# Reshaping a nanobody against the sulfur carrier protein ThiS

The surface this nanobody covers on ThiS, a sulfur carrier protein from Dermatophilaceae, is built around two strands bearing small side chains such as alanine and valine. Around them lie a glycine-rich loop, the start of the C-terminal tail and a scattering of charged residues.

Target sequence: MPDPAHDHHLHAAPDEAPVDADPVGAVRVHVNDEPRTVATGTTCRDLVADLTGRAIGDDGRPLEGPGLGSALAVDGEVVPRGAWALTPLTDGARLEFVTAVQGG

Starting nanobody: QVQLVESGGGLVQAGGSLRLSCAASGRPISDFIMAWFRQAPGKEREFVAAVNDGGETYYADSVKGRFTISRDNAKNTVFLQMNSLKPEDTAVYYCAAFPIGYYYSDSDEDAYWGQGTQVTVSS

This is the structural model for those sequences.
Amino acid sequence: MPDPAHDHHLHAAPDEAPVDADPVGAVRVHVNDEPRTVATGTTCRDLVADLTGRAIGDDGRPLEGPGLGSALAVDGEVVPRGAWALTPLTDGARLEFVTAVQGG
Amino acid sequence: QVQLVESGGGLVQAGGSLRLSCAASGRPISDFIMAWFRQAPGKEREFVAAVNDGGETYYADSVKGRFTISRDNAKNTVFLQMNSLKPEDTAVYYCAAFPIGYYYSDSDEDAYWGQGTQVTVSS
Repeated sequence: MPDPAHDHHLHAAPDEAPVDADPVGAVRVHVNDEPRTVATGTTCRDLVADLTGRAIGDDGRPLEGPGLGSALAVDGEVVPRGAWALTPLTDGARLEFVTAVQGG
Repeated sequence: QVQLVESGGGLVQAGGSLRLSCAASGRPISDFIMAWFRQAPGKEREFVAAVNDGGETYYADSVKGRFTISRDNAKNTVFLQMNSLKPEDTAVYYCAAFPIGYYYSDSDEDAYWGQGTQVTVSS
């Protein structure tokens, strides 16, 4: 795969290494087996908002638009929609997030 | 307002297979994301597998490659095929239904649960 702009890959321009240290004040989680870094204090509600592109209220419902059919488990345990805003993500958490095709 | 009844649990030797069924009544399973959870003695209930209304499947890392969730909307039934079973899979397995829809907020629960079926894997 060619180097972007060859600019920096004299070999192996080691820049852009895909493995980066997390920034100070960040935690790393996995969502459906994909790693994701979020700021410390990010809640399940914030993450769902990011994943869906929807503004999500404190009750776990979208602030506007069609409803969101979804289920979330953190480290294997269901987090009910009403608790999303009160549940911060912790470093190393493994999340399973399931969304409906037809929203609701 | 959906009732879920699991079946198919039992005692099986390690390395064996078992198929769980979850029969739903009262509402069609097409209204829900369907899932399996399990609870081992002394532990919290944990996620096992889920399937959404479009057939997309999700699995916990501990079961990926060994378990397969499926749904049959015509039979209003969800299945969990469990292969290569290990003693740590011993648990009560629960079927769960998570409503799809904007309107569930006033009258629906966040989830509906079955009574559970015991799976015991002997070494």

Residues are numbered sequentially along each chain, without an antibody numbering scheme. Each variant is made from, and compared with, the template, meaning the best design so far. Every structure and every shift in binding described here is computed, not measured.

## 1. F98W

Binder Phe98, in CDR3, rests against target Ala71 and Val78. What happens when it becomes tryptophan?

Predicted binding is much stronger, and F98W enters the template. Trp98 touches the same two residues, so its broader ring probably covers this hydrophobic patch more fully.

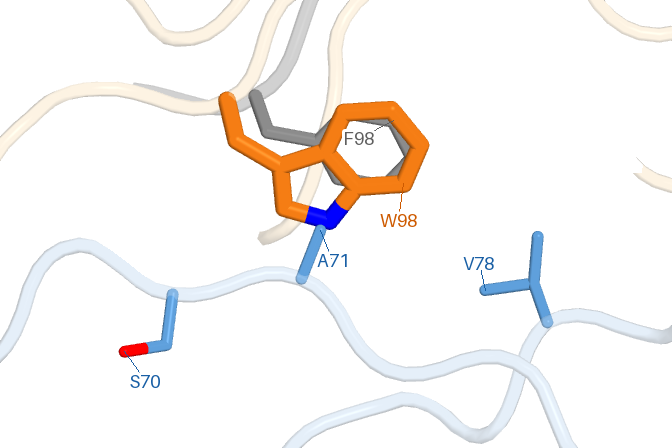
F98W is shown with the old side chain in gray, the new one in orange, and target Ser70, Ala71 and Val78 in blue. Each close-up shows one of several predicted models, with close polar atoms joined by dashes; the text goes by what most predictions agree on, which may be fewer bonds.

## 2. G101D

Gly101 in CDR3 only grazes target Gly67, Leu68, Gly69 and Gln102. How does aspartate fare here?

The variant ranks higher and becomes the template. Asp101 has no lasting contact with the target, but neighboring binder Tyr102 gains contacts with target Gly67 and Leu68. The benefit may be indirect, arising from the shape of CDR3.

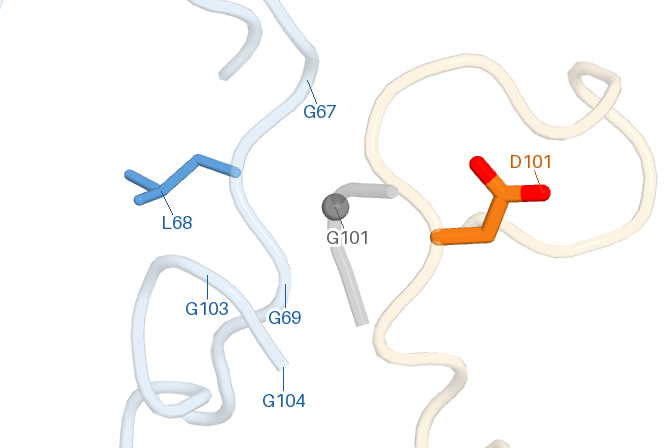
G101D appears with target Gly67, Leu68, Gly69, Gly103 and Gly104.

## 3. Y59L/D110Y

Tyr59 in CDR2 brushes target Glu96, and Asp110 in CDR3 brushes target Pro80. What do leucine and tyrosine do in their respective places?

The pair ranks far lower and is dropped. Tyr110 settles against target Pro80, and Leu59 just reaches target Asp33. The whole binder shifts, its framework Phe37 moving from target Val78 to Ala73 and Gly76. That displacement may be the cost, and either change could cause it.

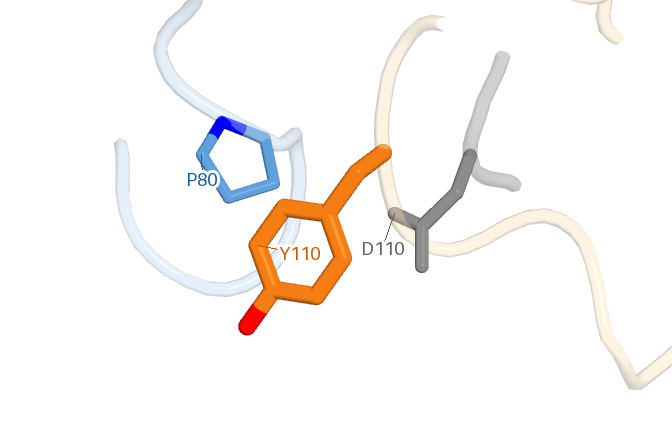
D110Y is drawn beside target Pro80.

## 4. Y102L

Tyr102 in CDR3 lies along target Gly67, Leu68 and Gly69, sharing a backbone hydrogen bond with Gly67. How does leucine compare?

It outperforms the template in silico and is kept. Leu102 lacks that hydrogen bond but retains the loop contacts and also reaches target Arg81, while binder Asp110 closes on target Pro80. A smaller, branched side chain may fit better between the loop and the helix carrying Arg81.

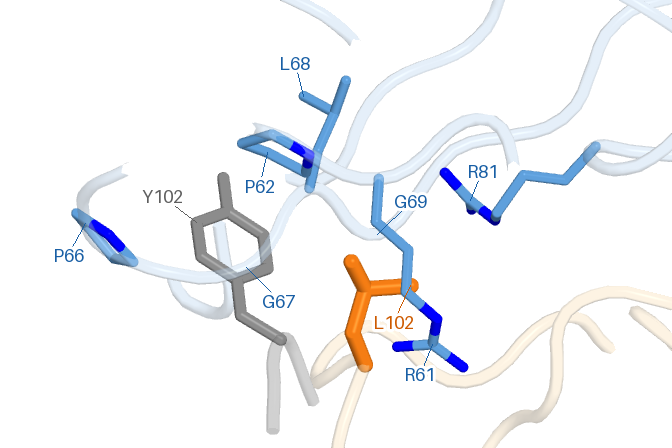
Y102L is shown among target residues including Arg61, Gly67, Leu68, Gly69 and Arg81.

## 5. D110N

Binder Asp110 now touches target Pro80 and Arg81 and hydrogen-bonds to the Arg81 backbone. What follows a change to asparagine, similar in size but neutral?

Predicted binding is much weaker, so aspartate stays. Asn110 keeps only a faint contact with target Pro80, and the binder shifts, taking its Phe37 off target Val78. The carboxylate probably helps anchor CDR3 at this helix.

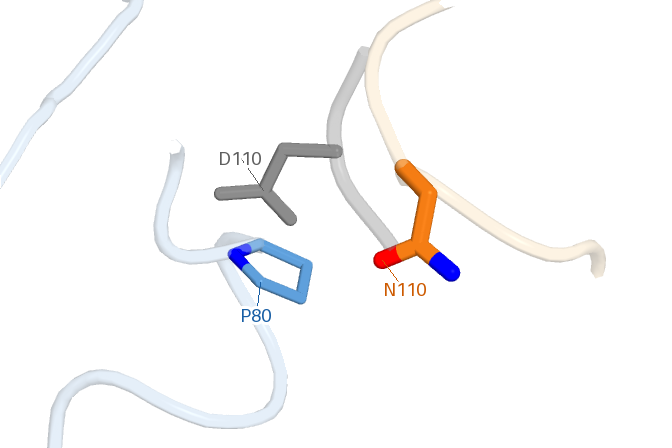
D110N is shown near target Pro80, with the old binder laid onto the new pose.

## 6. D101E

Binder Asp101 has no persistent partner on the target. What is the effect of glutamate, with the same charge and one more carbon?

The variant underperforms by a wide margin in silico and is set aside. Glu101 skims target Leu68, while binder Ile33 loses target Ser70 and binder Phe37 loses target Val78. Charge alone seems insufficient, and the shorter side chain may suit the loop's conformation.

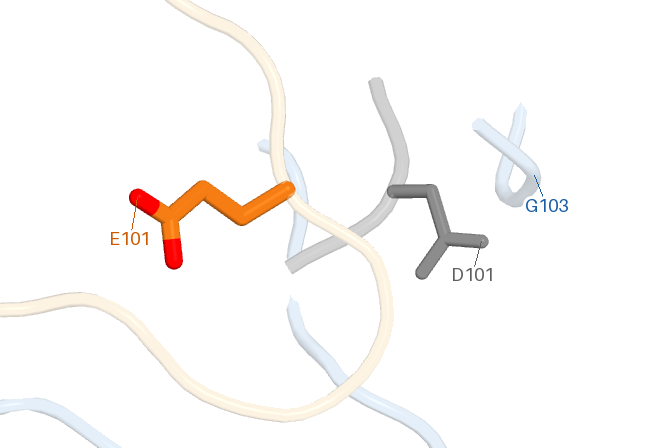
D101E appears with target Gly103.

## 7. I33F

Ile33 in CDR1 sits against target Ser70, Val98, Thr99 and Ala100. How does phenylalanine do on this patch?

It ranks far lower, and isoleucine remains. Phe33 adds target Gly69 and Ala71 to those contacts, but binder Tyr58 loses target Asn32, binder Ile100 loses target Ala100, and binder Asp110 loses its hydrogen bond to target Arg81. The ring probably makes room for itself at the expense of the wider interface.

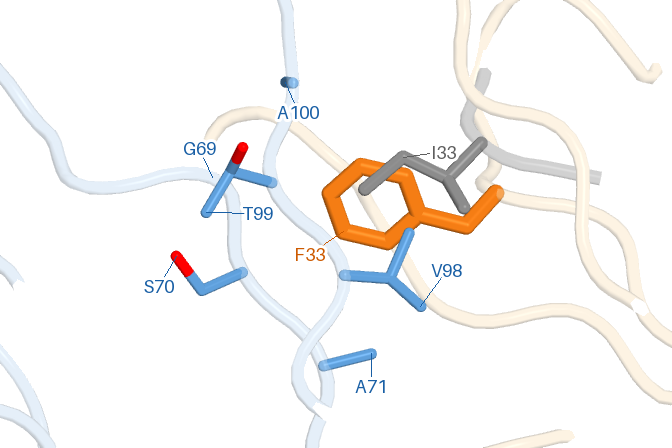
I33F is drawn with target Gly69 to Ala71 and Val98 to Ala100.

## 8. W98R

Binder Trp98 covers target Ala71 and Val78. What if arginine takes its place?

Predicted binding is far weaker, and the change is discarded. The binder can no longer be placed reliably, so there are no new contacts to read. A charged group is presumably a poor match for a nonpolar patch that accepts aromatic rings.

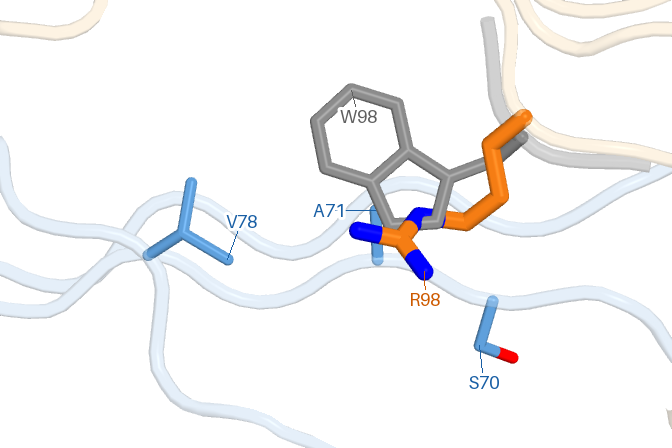
W98R is shown with target Ser70, Ala71 and Val78.

## 9. I100M/D101V

In CDR3, Ile100 contacts target Ala100, while Asp101 holds no stable contact. What comes of making them methionine and valine?

The variant ranks far below the template and is not kept. Met100 still touches Ala100 and gains a backbone hydrogen bond with target Gly69, while Val101 grazes target Gly67 and Gly69. Binder Asp110 even gains a salt bridge to target Arg81. These contacts do not explain the result, and neither change can be singled out.

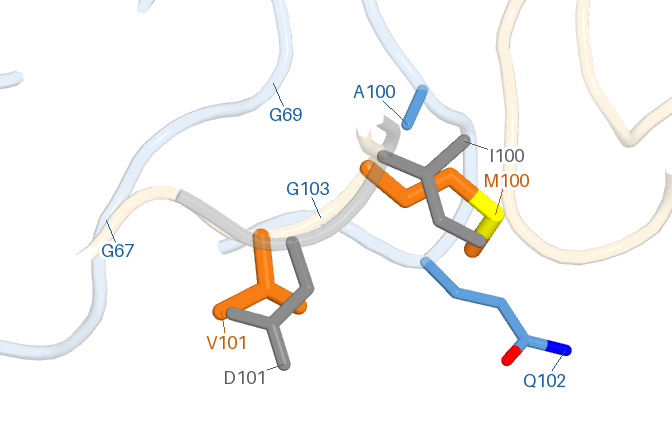
I100M/D101V appears with target Gly67, Gly69, Ala100, Gln102 and Gly103.

## 10. D53L/G54D

Asp53 in CDR2 lies against target Ala100 and Val101 and hydrogen-bonds to the backbone of target Val101 and Gln102. Binder Gly54 just reaches Val101. What happens with leucine at 53 and aspartate at 54?

The pair underperforms heavily in silico, leaving the template unchanged. Leu53 keeps only the Ala100 contact, and Asp54 merely brushes Val101 and Gln102. The relocated carboxylate apparently cannot replace the lost hydrogen bonds, though removing glycine may also matter.

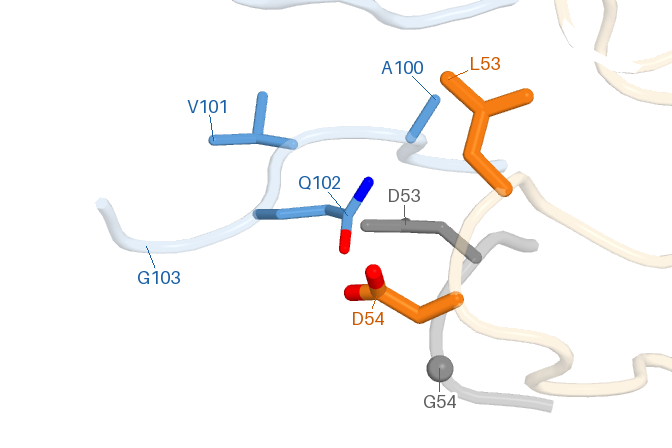
D53L/G54D is drawn beside target Ala100, Val101, Gln102 and Gly103.

## 11. Y58G

Tyr58 in CDR2 leans on target Asn32 and Val98. How does the design respond to glycine here?

It ranks much lower, so tyrosine stays. No dependable bound arrangement emerges. Removing the ring probably uncovers target Val98 and may also loosen the binder's own backbone.

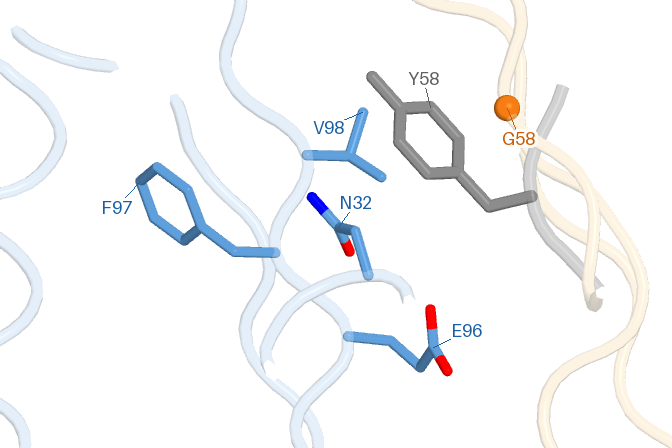
Y58G is shown with target Asn32, Glu96, Phe97 and Val98.

## 12. Y103D/S105D

In CDR3, Tyr103 makes no consistent target contact, and Ser105 lightly touches target Arg61. What if both become aspartate?

Predicted binding is stronger, and both changes join the template. Asp103 hydrogen-bonds to the backbone of target Gly67, while Asp105 finds no regular partner. Backbone hydrogen bonds also form between binder Ile100 and target Gly69, and between binder Leu102 and target Gly67. Closer pairing of the two loops is a plausible cause, perhaps aided by negative charge near Arg61, but each change's share is unknown.

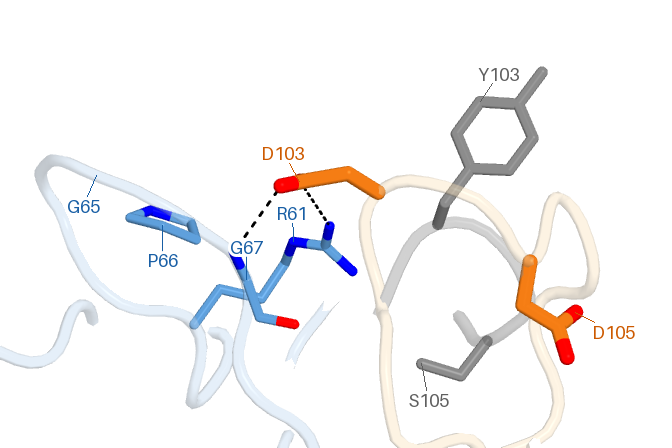
Y103D/S105D appears with target Arg61, Gly65, Pro66 and Gly67.

## 13. D101A

Binder Asp101 now makes a glancing contact with target Gly67. What does trimming it to alanine do?

The variant ranks lower and is dropped. Ala101 has only faint contacts with target glycines. Binder Leu102 loses its hydrogen bond to target Arg61, and binder Asp103 loses its bond to target Gly67. This again suggests that Asp101 helps position its neighbors.

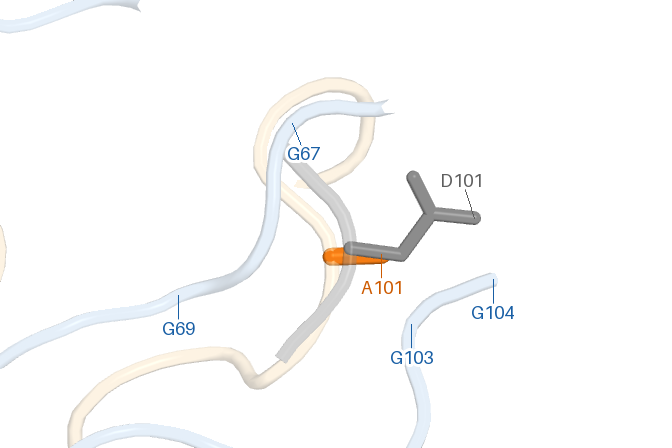
D101A is drawn with target Gly67, Gly69, Gly103 and Gly104.

## 14. I100L/D103Y

Binder Ile100 touches target Ala100 and shares a backbone hydrogen bond with target Gly69, while binder Asp103 bonds to target Gly67. How do leucine at 100 and a return to tyrosine at 103 fare?

Together they make predicted binding much weaker, and neither is kept. Leu100 retains the Ala100 contact without the Gly69 bond, and Tyr103 has no settled partner. Looser pairing between the loops is a likely cause, to which either change could contribute.

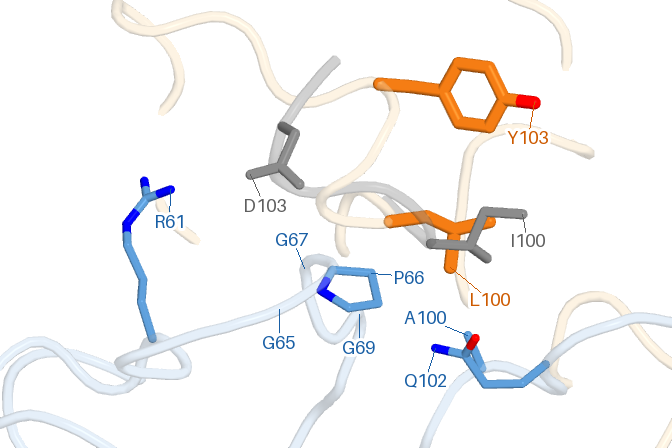
I100L/D103Y is shown with target residues including Arg61, Gly67, Gly69 and Ala100.

## 15. I33L/Y58F

Binder Ile33 meets target Ser70, Val98, Thr99 and Ala100, and binder Tyr58 meets target Asn32 and Val98. What results from leucine at 33 and phenylalanine at 58?

The variant ranks about level with the template, which stays in place. Both new residues keep the same partners, although binder Asp53 loses its hydrogen bond to target Gln102. In this pairing, a similarly sized aliphatic group and a ring without its hydroxyl appear sufficient.

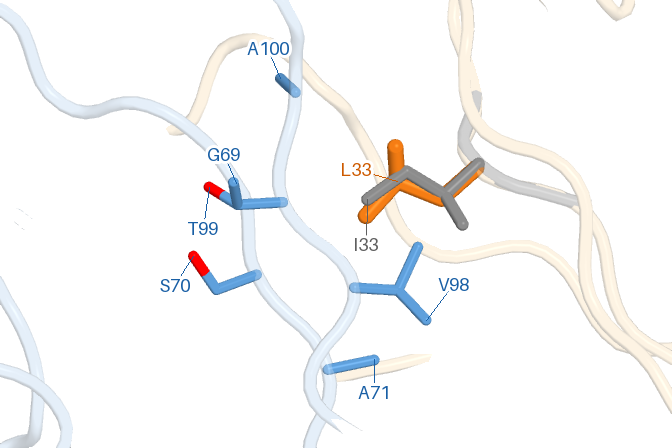
I33L appears with target Gly69 to Ala71 and Val98 to Ala100.

## 16. I100P

Binder Ile100 contacts target Ala100 and bonds through its backbone to target Gly69. What does proline do here?

It underperforms sharply in silico and is rejected. Pro100 holds neither interaction, and binder Leu102 loses target Arg61. Proline has no amide hydrogen and restricts the backbone, either of which could disrupt the loop pairing.

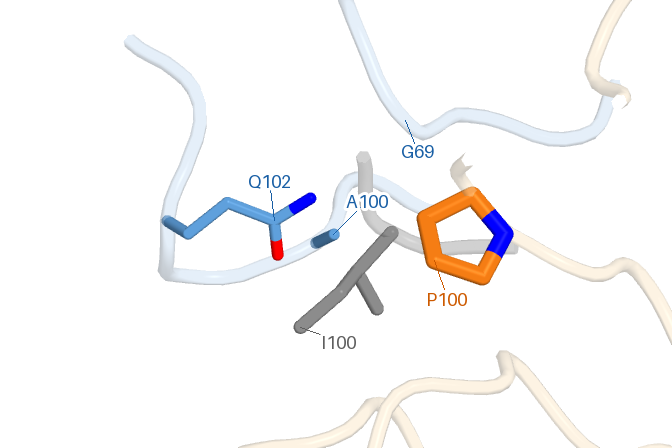
I100P is drawn with target Gly69, Ala100 and Gln102.

## 17. D53W/Y58W

Binder Asp53 engages the target's tail from Ala100 to Gln102, while binder Tyr58 lies on target Asn32 and Val98. How do two tryptophans compare?

The variant ranks far lower and is abandoned. Its position on the target is too uncertain to assign contacts. Lost hydrogen bonds at 53, crowding by either ring, or both could be responsible.

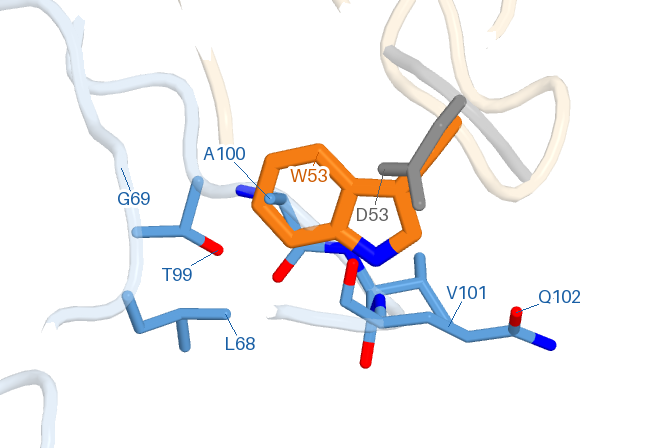
D53W is shown near target Leu68, Gly69 and Thr99 to Gln102, with the variant laid onto the earlier design's pose.

## 18. I33F/D110N

Binder Ile33 rests on target Ser70 and Val98 to Ala100. Binder Asp110 touches target Pro80 and Arg81, forming a salt bridge with the arginine and a hydrogen bond to its backbone. What happens when phenylalanine at 33 and asparagine at 110 are combined?

Predicted binding is far weaker, and the template stands. Phe33 additionally reaches target Gly69, but Asn110 has no lasting contact, and binder Ile100 loses its backbone bond to Gly69. Each change ranks far lower alone on an earlier template, and neither appears to rescue the other.

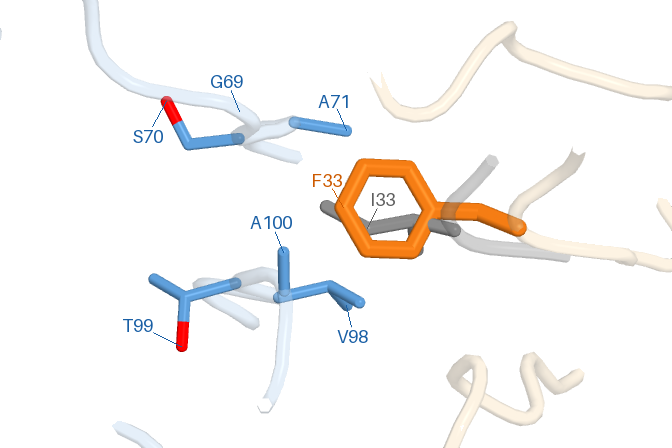
I33F is shown against target Gly69 to Ala71 and Val98 to Ala100.

## The resulting design

The best design carries F98W/G101D/Y102L/Y103D/S105D, all in CDR3. It ranks far higher than the starting nanobody, and its interface is predicted with confidence.

Final sequence: QVQLVESGGGLVQAGGSLRLSCAASGRPISDFIMAWFRQAPGKEREFVAAVNDGGETYYADSVKGRFTISRDNAKNTVFLQMNSLKPEDTAVYYCAAWPIDLDYDDSDEDAYWGQGTQVTVSS

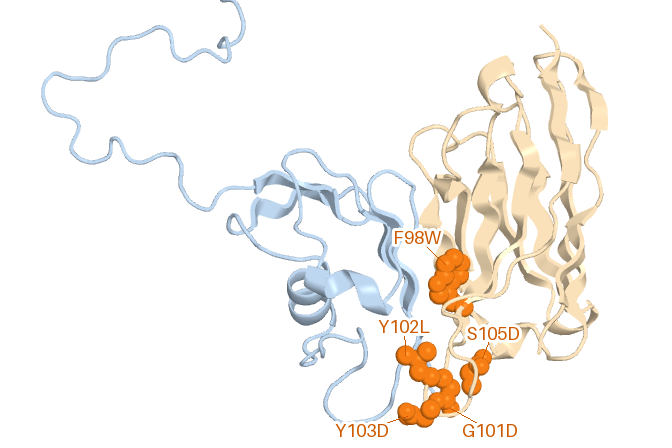
The whole complex shows the target in pale blue, the binder in pale orange, and the side chains that differ from the start as orange spheres.

## What this target wants from a binder

The predictions favor nonpolar side chains sized to the target's small residues. That means tryptophan at binder position 98 over target Ala71 and Val78, isoleucine at binder positions 33 and 100, and a single aromatic ring at binder position 58. Leucine at 33 with phenylalanine at 58 is tolerated.

Around this core, they favor hydrogen bonds to exposed target backbone: binder Asp53 to the tail, binder Asp103 to the glycine-rich loop, and binder Asp110 to target Arg81, where it also forms a salt bridge. Within CDR3, leucine is preferred to tyrosine at 102, and aspartate is preferred at 101 despite making little contact.

On the binder, the predictions argue against phenylalanine at 33, glycine at 58, arginine at 98, proline at 100, glutamate or alanine at 101, and asparagine at 110. Replacing Asp53 also looks unfavorable, though it is tested only alongside other changes.